Student: The starting design is a nanobody against a T9SS type A sorting domain-containing protein from the Bacteroidota/Chlorobiota group.

Target: MTEIEFALPEQSDVTLKIYDILGKEIATLATGSYSAGRYTVPFDGSSHASGVYIYKLSYGKGQTISKKMTLLK

Nanobody: QVQLVESGGGLVQAGGSLRLSCAASGRDSSFYSMGWFRQAPGKEREIVGAILIRNGIIYYADSVRGRVTISRDYAQNTVYLQMNSLKPEDTAVYYCAARSTKGGQINFGAENYDYWGQGTQVTVSS

Predicted structure:
Amino acid sequence: MTEIEFALPEQSDVTLKIYDILGKEIATLATGSYSAGRYTVPFDGSSHASGVYIYKLSYGKGQTISKKMTLLK
Amino acid sequence: QVQLVESGGGLVQAGGSLRLSCAASGRDSSFYSMGWFRQAPGKEREIVGAILIRNGIIYYADSVRGRVTISRDYAQNTVYLQMNSLKPEDTAVYYCAARSTKGGQINFGAENYDYWGQGTQVTVSS
């Protein structure tokens, strides 16, 4: 189980997606309008191969953050 | 009907830890969100943190950032609040609350919660 943390400075429309290293979309973990604050999002990768994945957080006025994460089995 | 029962409160020295429990009982206790609020004497009730039940997303208020952890026991319909590095300003009655329906916006104001426990006192001595 991997945890992803993010913070919103103000209420924002949020989309959090997981991709494999080839860019294939694997999952969507969060969508909707979220109030300002800090959030922790679990990702259960038990049905996916071990390796490196990328999460992409879209929020606010088109802001996007992408980061690598590692799944271990 | 739905009942929420808090436990685990008490007196603790500054720097100490406490774990609060909130057990939900009753039919149709499938909640959208469960959360912890607190109210100090003379203060308004404030959010400490909350969990969205279906997807496990957890919100934490800035006032407790880094000092609390919310978790749940899926089998027992119980939510926990682990509090560490407690300070005298954490002294309050802590309430468990539950929200049964999704709104259009995900937020954690007290007005969005339908069910409330009776509260458990936490007192942090200096």
């Amino acid at each position: 189980m991997t945890e992803i943390e993010f913070a919103l400075p103000e209420q924002s429309d949020v989309t959090l997606k997981i991709y494999d290293i080839l860019g294939k979309e694997i999952a969507t973990l969060a969508t909707g309008s979220y109030s300002a604050g800090r959030y922790t999002v679990p990702f259960d990768g038990s049905s996916h191969a071990s390796g490196v994945y990328i999460y992409k957080l879209s929020y606010g006025k088109g802001q996007t953050i992408s980061k690598k994460m590692t799944l271990l089995k | 009907q739905v009942q929420l029962v808090e436990s685990g409160g008490g007196l603790v020295q500054a720097g100490g830890s406490l774990r609060l429990s909130c057990a939900a009982s009753g039919r149709d206790s499938s909640f959208y969100s469960m959360g912890w609020f607190r109210q100090a004497p003379g203060k308004e009730r404030e959010i400490v943190g909350a969990i969205l039940i279906r997807n496990g997303i957890i919100y934490y208020a800035d006032s407790v950032r880094g000092r609390v952890t919310i978790s749940r026991d899926y089998a027992q319909n119980t939510v926990y609040l682990q509090m560490n590095s407690l300070k005298p300003e954490d002294t309050a009655v802590y309430y468990c609350a539950a929200r049964s329906t999704k709104g259009g916006q995900i937020n954690f104001g007290a007005e969005n919660y339908d069910y409330w426990g009776q509260g458990t006192q936490v007192t942090v001595s200096s």

How does it sit?

Tutor: Every structure and outcome here is computed, not measured. Numbering runs sequentially along each chain, without an antibody scheme.

In the nanobody's CDR2, Ile57 nestles against target Ala30, Tyr34, Tyr39 and Val41, and Tyr59 rests on target Gly37 and Tyr39. Binder Ile58 and framework Tyr60 form backbone hydrogen bonds with a target strand, at Thr40 and Arg38 respectively. Framework Arg65 lies against target Arg38 despite their like charges.

In CDR3, Gln105 hydrogen-bonds to target Gln11, Ile106 pairs its backbone with target loop residues Ser33 and Ser35 while touching Tyr34, and Phe108 leans on target Tyr39. This is the current lead.

Student: Does N55G+I57L bring stronger predicted binding than the current lead?

Tutor: No, predicted binding weakens sharply, and no reliable pose emerges. Binder Asn55 only grazes the target, so reshaping the well-packed Ile57 is the likelier cause, though glycine could also loosen the loop.

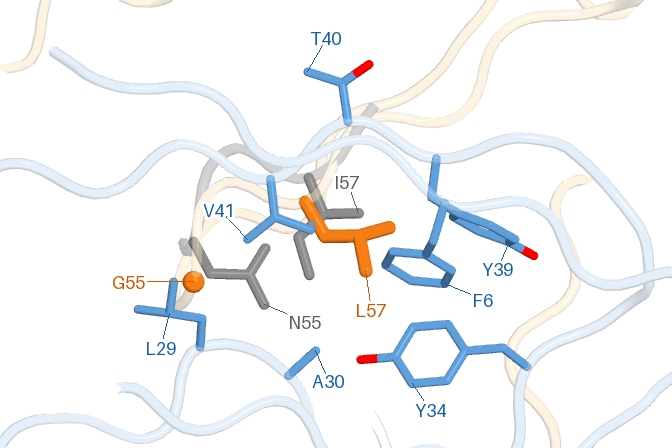
N55G+I57L near target Ala30, Tyr34, Tyr39 and Val41, with old side chains gray, new ones orange and target residues blue. Here and below, any dashes link polar atoms that lie close in one sampled model; the text goes by what most predictions agree on, which may be fewer bonds.

Student: Is Y59N+F108D expected to be deleterious to binding?

Tutor: Yes, severely so in the prediction, which cannot place the binder confidently. Both aromatic rings touching target Tyr39 give way to small polar groups, probably poor partners for its flat face.

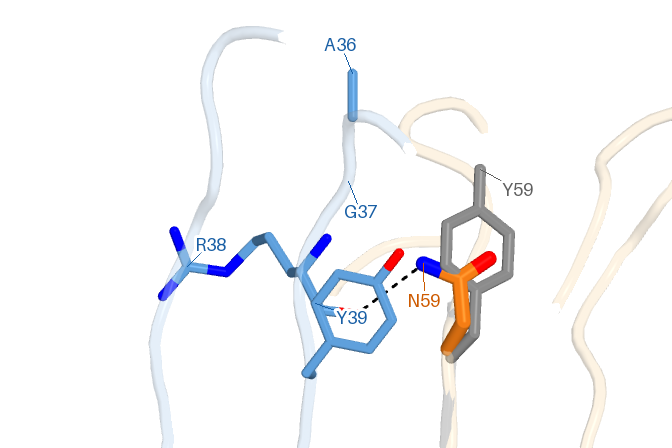
Y59N beside target Gly37, Arg38 and Tyr39.

Student: What verdict would you give I57T+I58Q?

Tutor: Unfavourable; predicted binding goes down, and the pose is uncertain. Threonine brings a hydroxyl to a largely nonpolar patch, while glutamine may hold the strand pairing with target Thr40 less well.

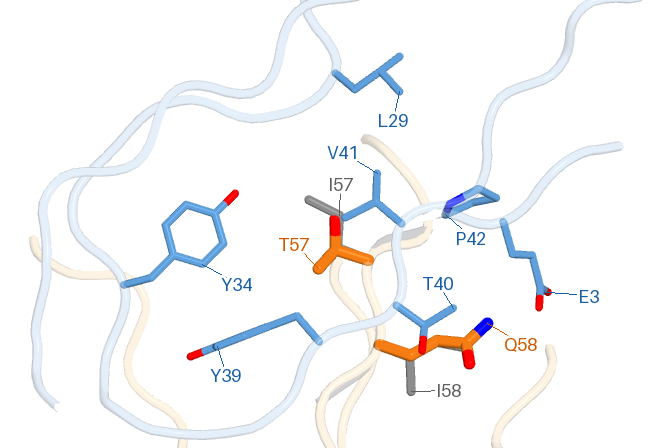
I57T+I58Q near target Tyr34, Tyr39, Thr40 and Val41.

Student: Does I57V+F108L strengthen modelled binding?

Tutor: No, it is predicted to weaken greatly, with no dependable pose. Both side chains stay hydrophobic but shrink, suggesting that size and shape matter around target Tyr39.

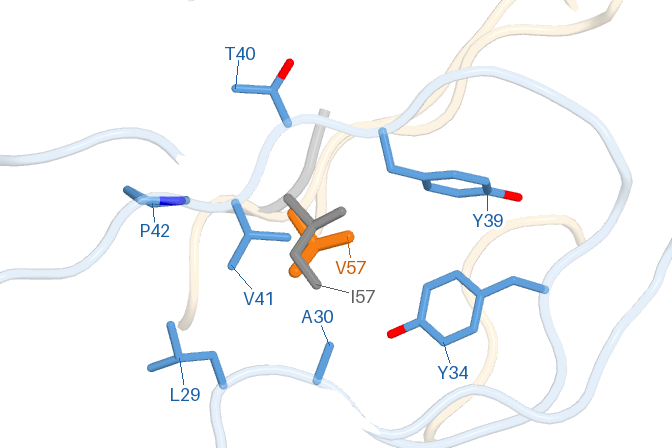
I57V among target Ala30, Tyr34, Tyr39 and Val41.

Student: Is Q105D+N107K predicted to harm binding?

Tutor: No, it is computed to be advantageous, and this design becomes the current lead. Binder Asp105 keeps the hydrogen bond to target Gln11 and shifts its packing from there to target Ser33. Binder Lys107 skims target Ser35, as asparagine does, and now Gln11 too. The shorter aspartate may fit this loop better, but neither mutation is tested alone.

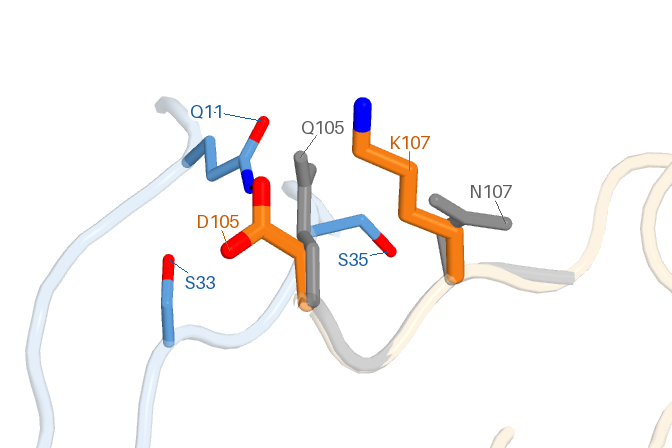
Q105D+N107K beside target Gln11, Ser33 and Ser35.

Student: How would you judge I58T+F108V?

Tutor: Unfavourable; expected binding falls steeply, without a trustworthy pose. The binder loses the Phe108 ring against target Tyr39 and alters the residue paired with target Thr40. Either could be responsible.

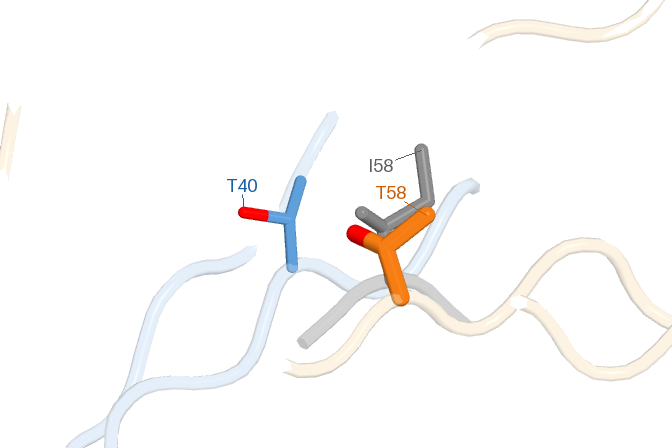
I58T beside target Thr40.

Student: Does I106W+K107H improve predicted binding?

Tutor: No, modelled binding is much weaker. Binder Trp106 keeps the backbone bonds to target Ser33 and Ser35 and the contact with Tyr34, even adding packing on Ser33 and a hydrogen bond to Ser35. Binder His107 merely brushes target Ser35. These contacts do not explain the loss.

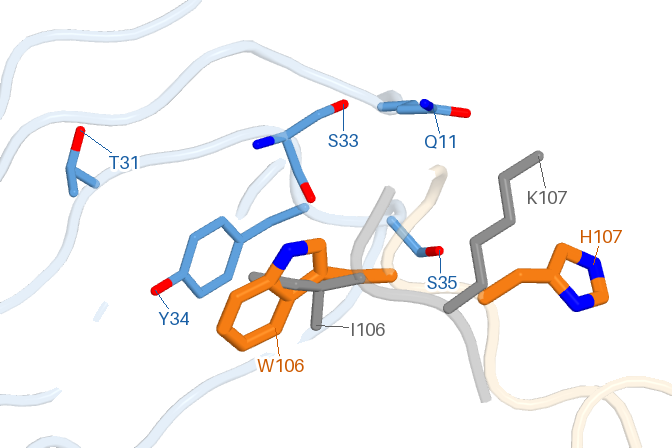
I106W+K107H near target Gln11, Ser33, Tyr34 and Ser35.

Student: Is I58T+I106F deleterious in the model?

Tutor: Yes, predicted binding suffers badly, and no convincing pose appears. Both positions pair with the target's backbone, which new side chains might disturb indirectly.

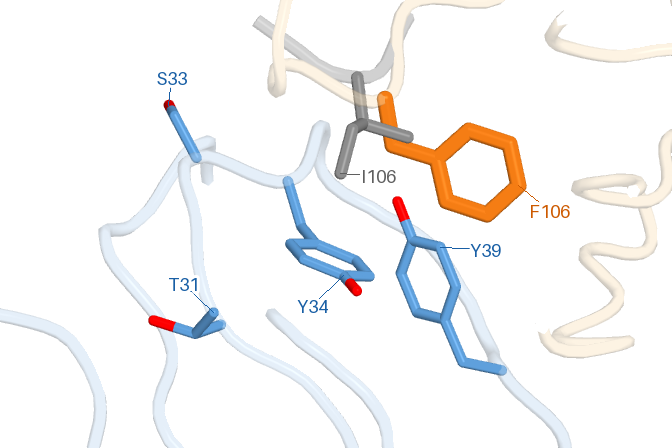
I106F near target Ser33, Tyr34 and Tyr39.

Student: What is your verdict on I57V+I58T?

Tutor: Unfavourable; computed binding drops a long way, leaving the placement uncertain. Both replacements keep isoleucine's beta branching but have less nonpolar surface, so branching alone seems insufficient in CDR2.

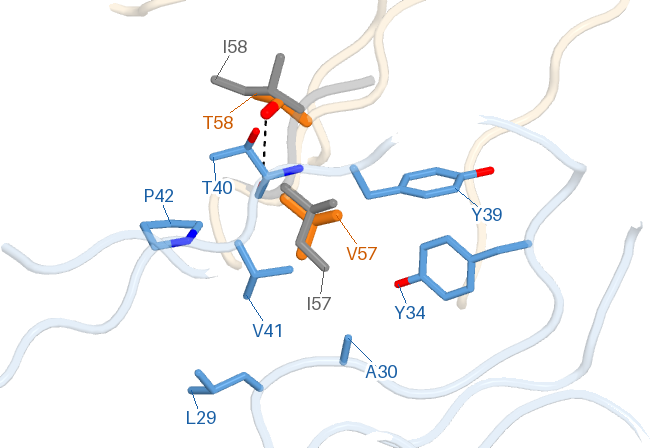
I57V+I58T near target Ala30, Tyr34, Thr40 and Val41.

Student: Does F31S+F108V give stronger predicted binding?

Tutor: No, it comes out far weaker in the model. Binder position 31 has no steady target contact before or after. Val108 gives up the packing on target Tyr39 and only grazes Ser35. Binder Ile57 also loses target Tyr39, and Ile106 its backbone bond to target Ser33, suggesting a wider loosening.

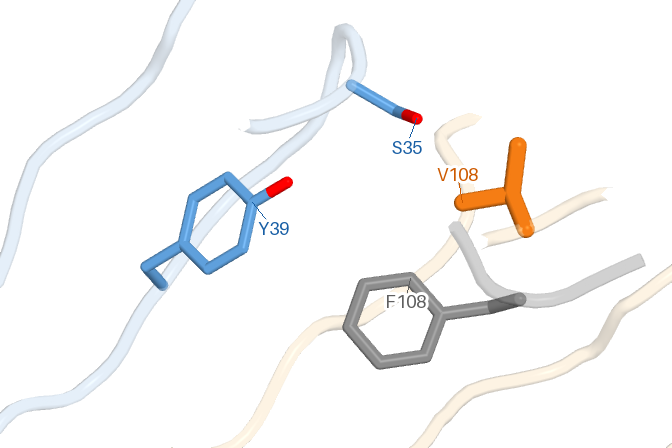
F108V beside target Ser35 and Tyr39.

Student: Is F31S+I106F expected to hurt binding?

Tutor: Yes, the predicted loss is large, with no reliable pose. Binder Phe31 might support the nanobody's own loops, but its role cannot be separated from the added bulk beside target Tyr34.

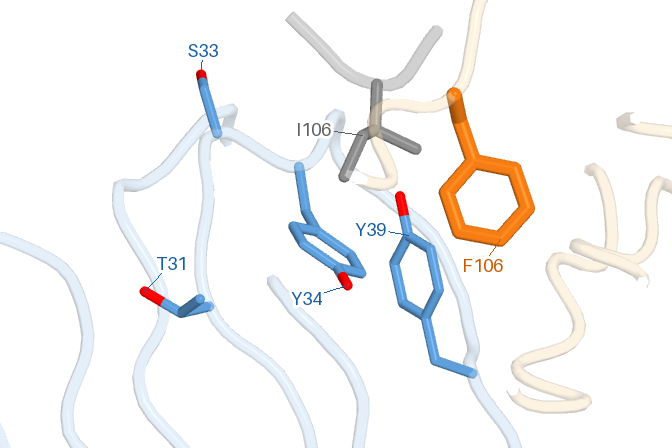
I106F near target Thr31, Ser33, Tyr34 and Tyr39.

Student: What verdict does I58S+Y59Q get?

Tutor: Unfavourable; predicted binding plunges, and the pose is unresolved. Serine may weaken the strand pairing with target Thr40, and glutamine offers no ring to lay over target Gly37 and Tyr39.

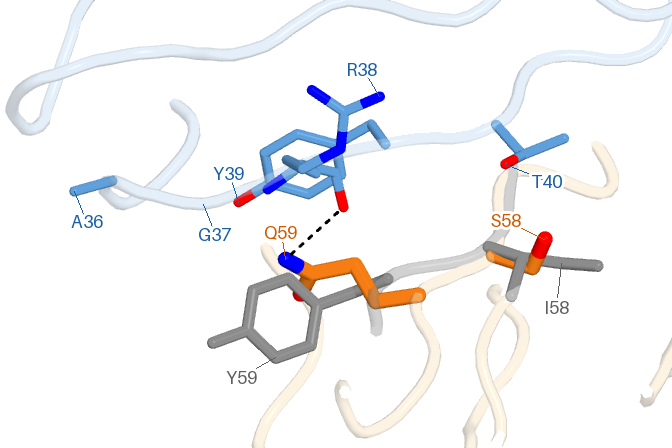
I58S+Y59Q along target Gly37, Tyr39 and Thr40.

Student: Does I58T+K107L raise expected binding?

Tutor: No, the prediction is far weaker, with no assured placement. Binder Lys107 hardly touches the target, and every design containing I58T fares poorly, which casts suspicion on that mutation without isolating it.

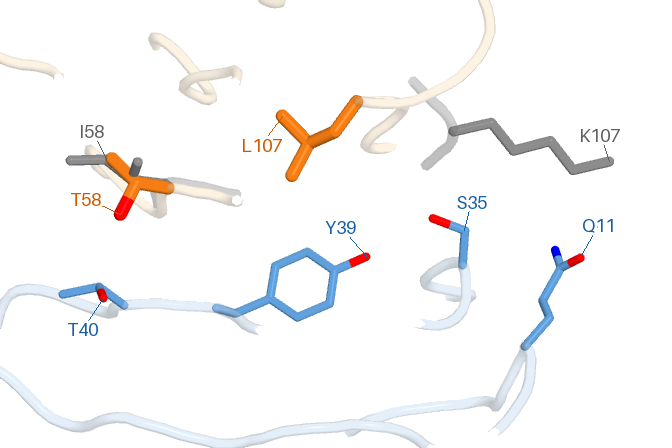
I58T+K107L laid onto the earlier design's pose, near target Gln11, Ser35 and Thr40.

Student: Is Y59V+D105T deleterious to modelled binding?

Tutor: Yes, heavily, and the prediction settles on no firm pose. Valine probably cannot cover target Gly37 and Tyr39 as tyrosine does, and threonine may not reproduce aspartate's contacts with target Gln11 and Ser33.

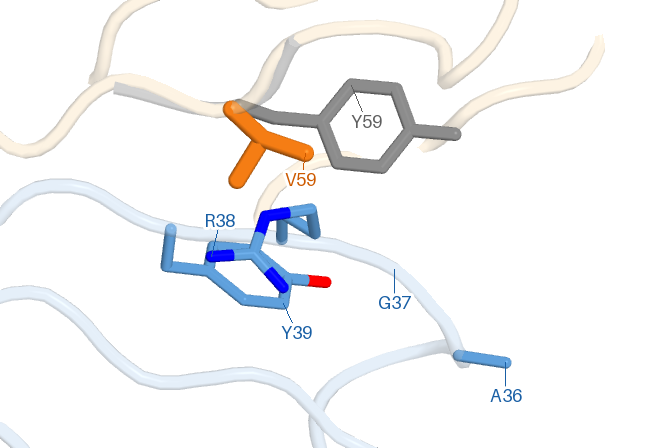
Y59V laid onto the earlier design's pose, beside target Gly37 and Tyr39.

Student: How would you rate G56Y+F108D?

Tutor: Unfavourable; computed binding goes far down, without a credible pose. Tyrosine may crowd the spot where binder Gly56 skims target Thr40 and Pro42, while aspartate puts a charge in place of a ring against target Tyr39.

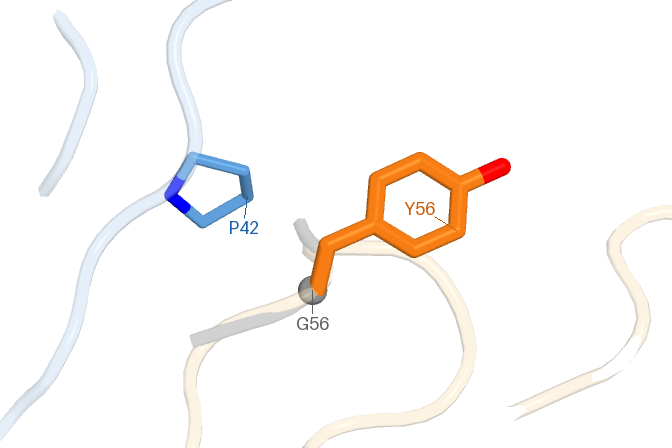
G56Y laid onto the earlier design's pose, beside target Pro42.

Student: Does I106F+F108V bring stronger predicted binding?

Tutor: Yes, stronger binding is predicted, and this becomes the current lead. Binder Phe106 keeps the backbone bonds to target Ser33 and Ser35 and reaches target Tyr39 as well as Tyr34. Binder Val108 trades packing on target Tyr39 for a backbone hydrogen bond to Ser35, and binder Ile57 also leaves Tyr39.

Each mutation fares poorly with other partners, so they may compensate for each other: the new ring takes over target Tyr39, and the smaller valine makes room.

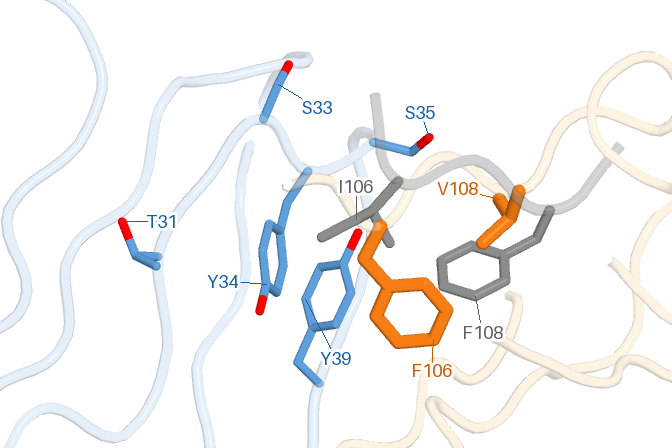
I106F+F108V near target Ser33, Tyr34, Ser35 and Tyr39.

Student: Is I58R+F106I predicted to be deleterious?

Tutor: Yes, modelled binding is far worse. Binder Arg58 keeps its backbone bond to target Thr40, packs against it and gains a salt bridge with target Glu3. But Ile106 loses the backbone pairing with the target loop and the Tyr34 contact, retaining Tyr39 and a hydrogen bond to Ser35. Binder Val108 loses its bond to target Ser35, though Asp105 now touches target Tyr34. The CDR3 losses plausibly outweigh the gains.

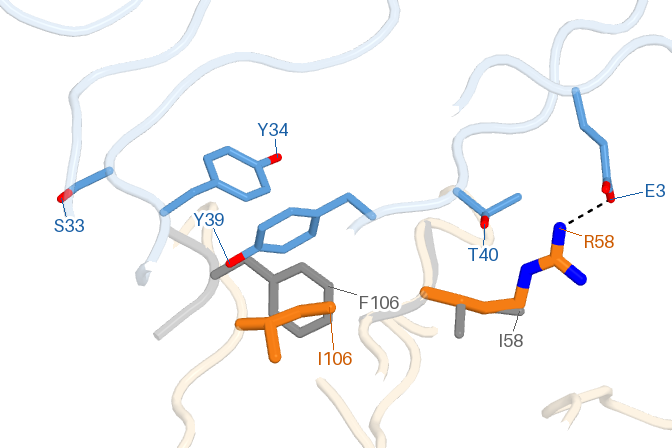
I58R+F106I near target Glu3, Tyr34, Tyr39 and Thr40.

Student: What verdict would you give I57V+G103I?

Tutor: Unfavourable; predicted binding falls sharply. Binder Val57 keeps target Val41 and picks up Tyr39 but loses Ala30 and Tyr34. A new hydrogen bond from binder Asn55 to the backbone of target Leu29 apparently cannot compensate. Binder position 103 has no steady contact either way, though replacing glycine could restrict CDR3.

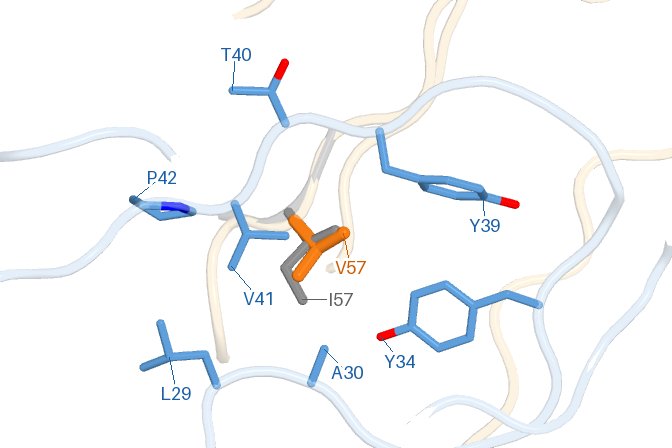
I57V among target Leu29, Ala30, Tyr34, Tyr39 and Val41.

Student: Which design is best overall?

Tutor: The one carrying Q105D+I106F+N107K+F108V: QVQLVESGGGLVQAGGSLRLSCAASGRDSSFYSMGWFRQAPGKEREIVGAILIRNGIIYYADSVRGRVTISRDYAQNTVYLQMNSLKPEDTAVYYCAARSTKGGDFKVGAENYDYWGQGTQVTVSS

It is predicted to bind far better than the start, with a moderately confident interface. In this complex, binder Gly104 also pairs its backbone with target Ser33, and Tyr59 hydrogen-bonds to the backbone of target Ala36. Binder Asp105 rests on target Ser33, without the Gln11 bond.

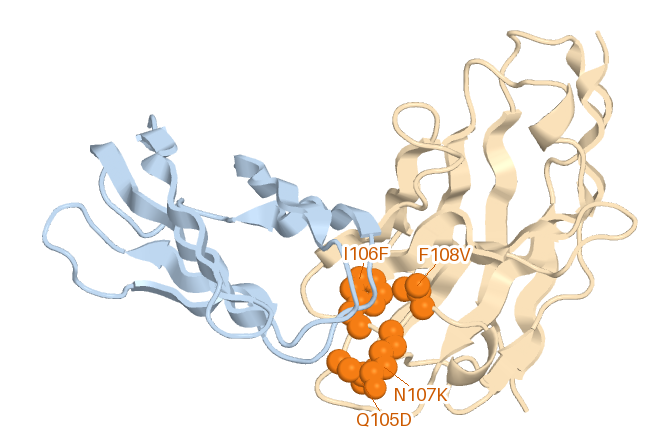
The whole final complex, with the target pale blue, the binder pale orange and side chains that differ from the start as orange spheres.

Student: What does this target want from a binder?

Tutor: The predictions favour backbone pairing at target Arg38, Thr40, Ser33 and Ser35, with fitted nonpolar packing around target Tyr34 and Tyr39. In and beside CDR2, that means hydrophobic Ile57, strand-forming Ile58, aromatic Tyr59 and the backbone of Tyr60. In CDR3, they favour aromatic Phe106 together with small Val108, and short, polar Asp105 alongside Lys107.

They disfavour smaller or polar residues at binder positions 57 to 59, aspartate at 108, and leaving both 106 and 108 without a ring. Since every mutation comes paired with another, these preferences are inferences from combinations.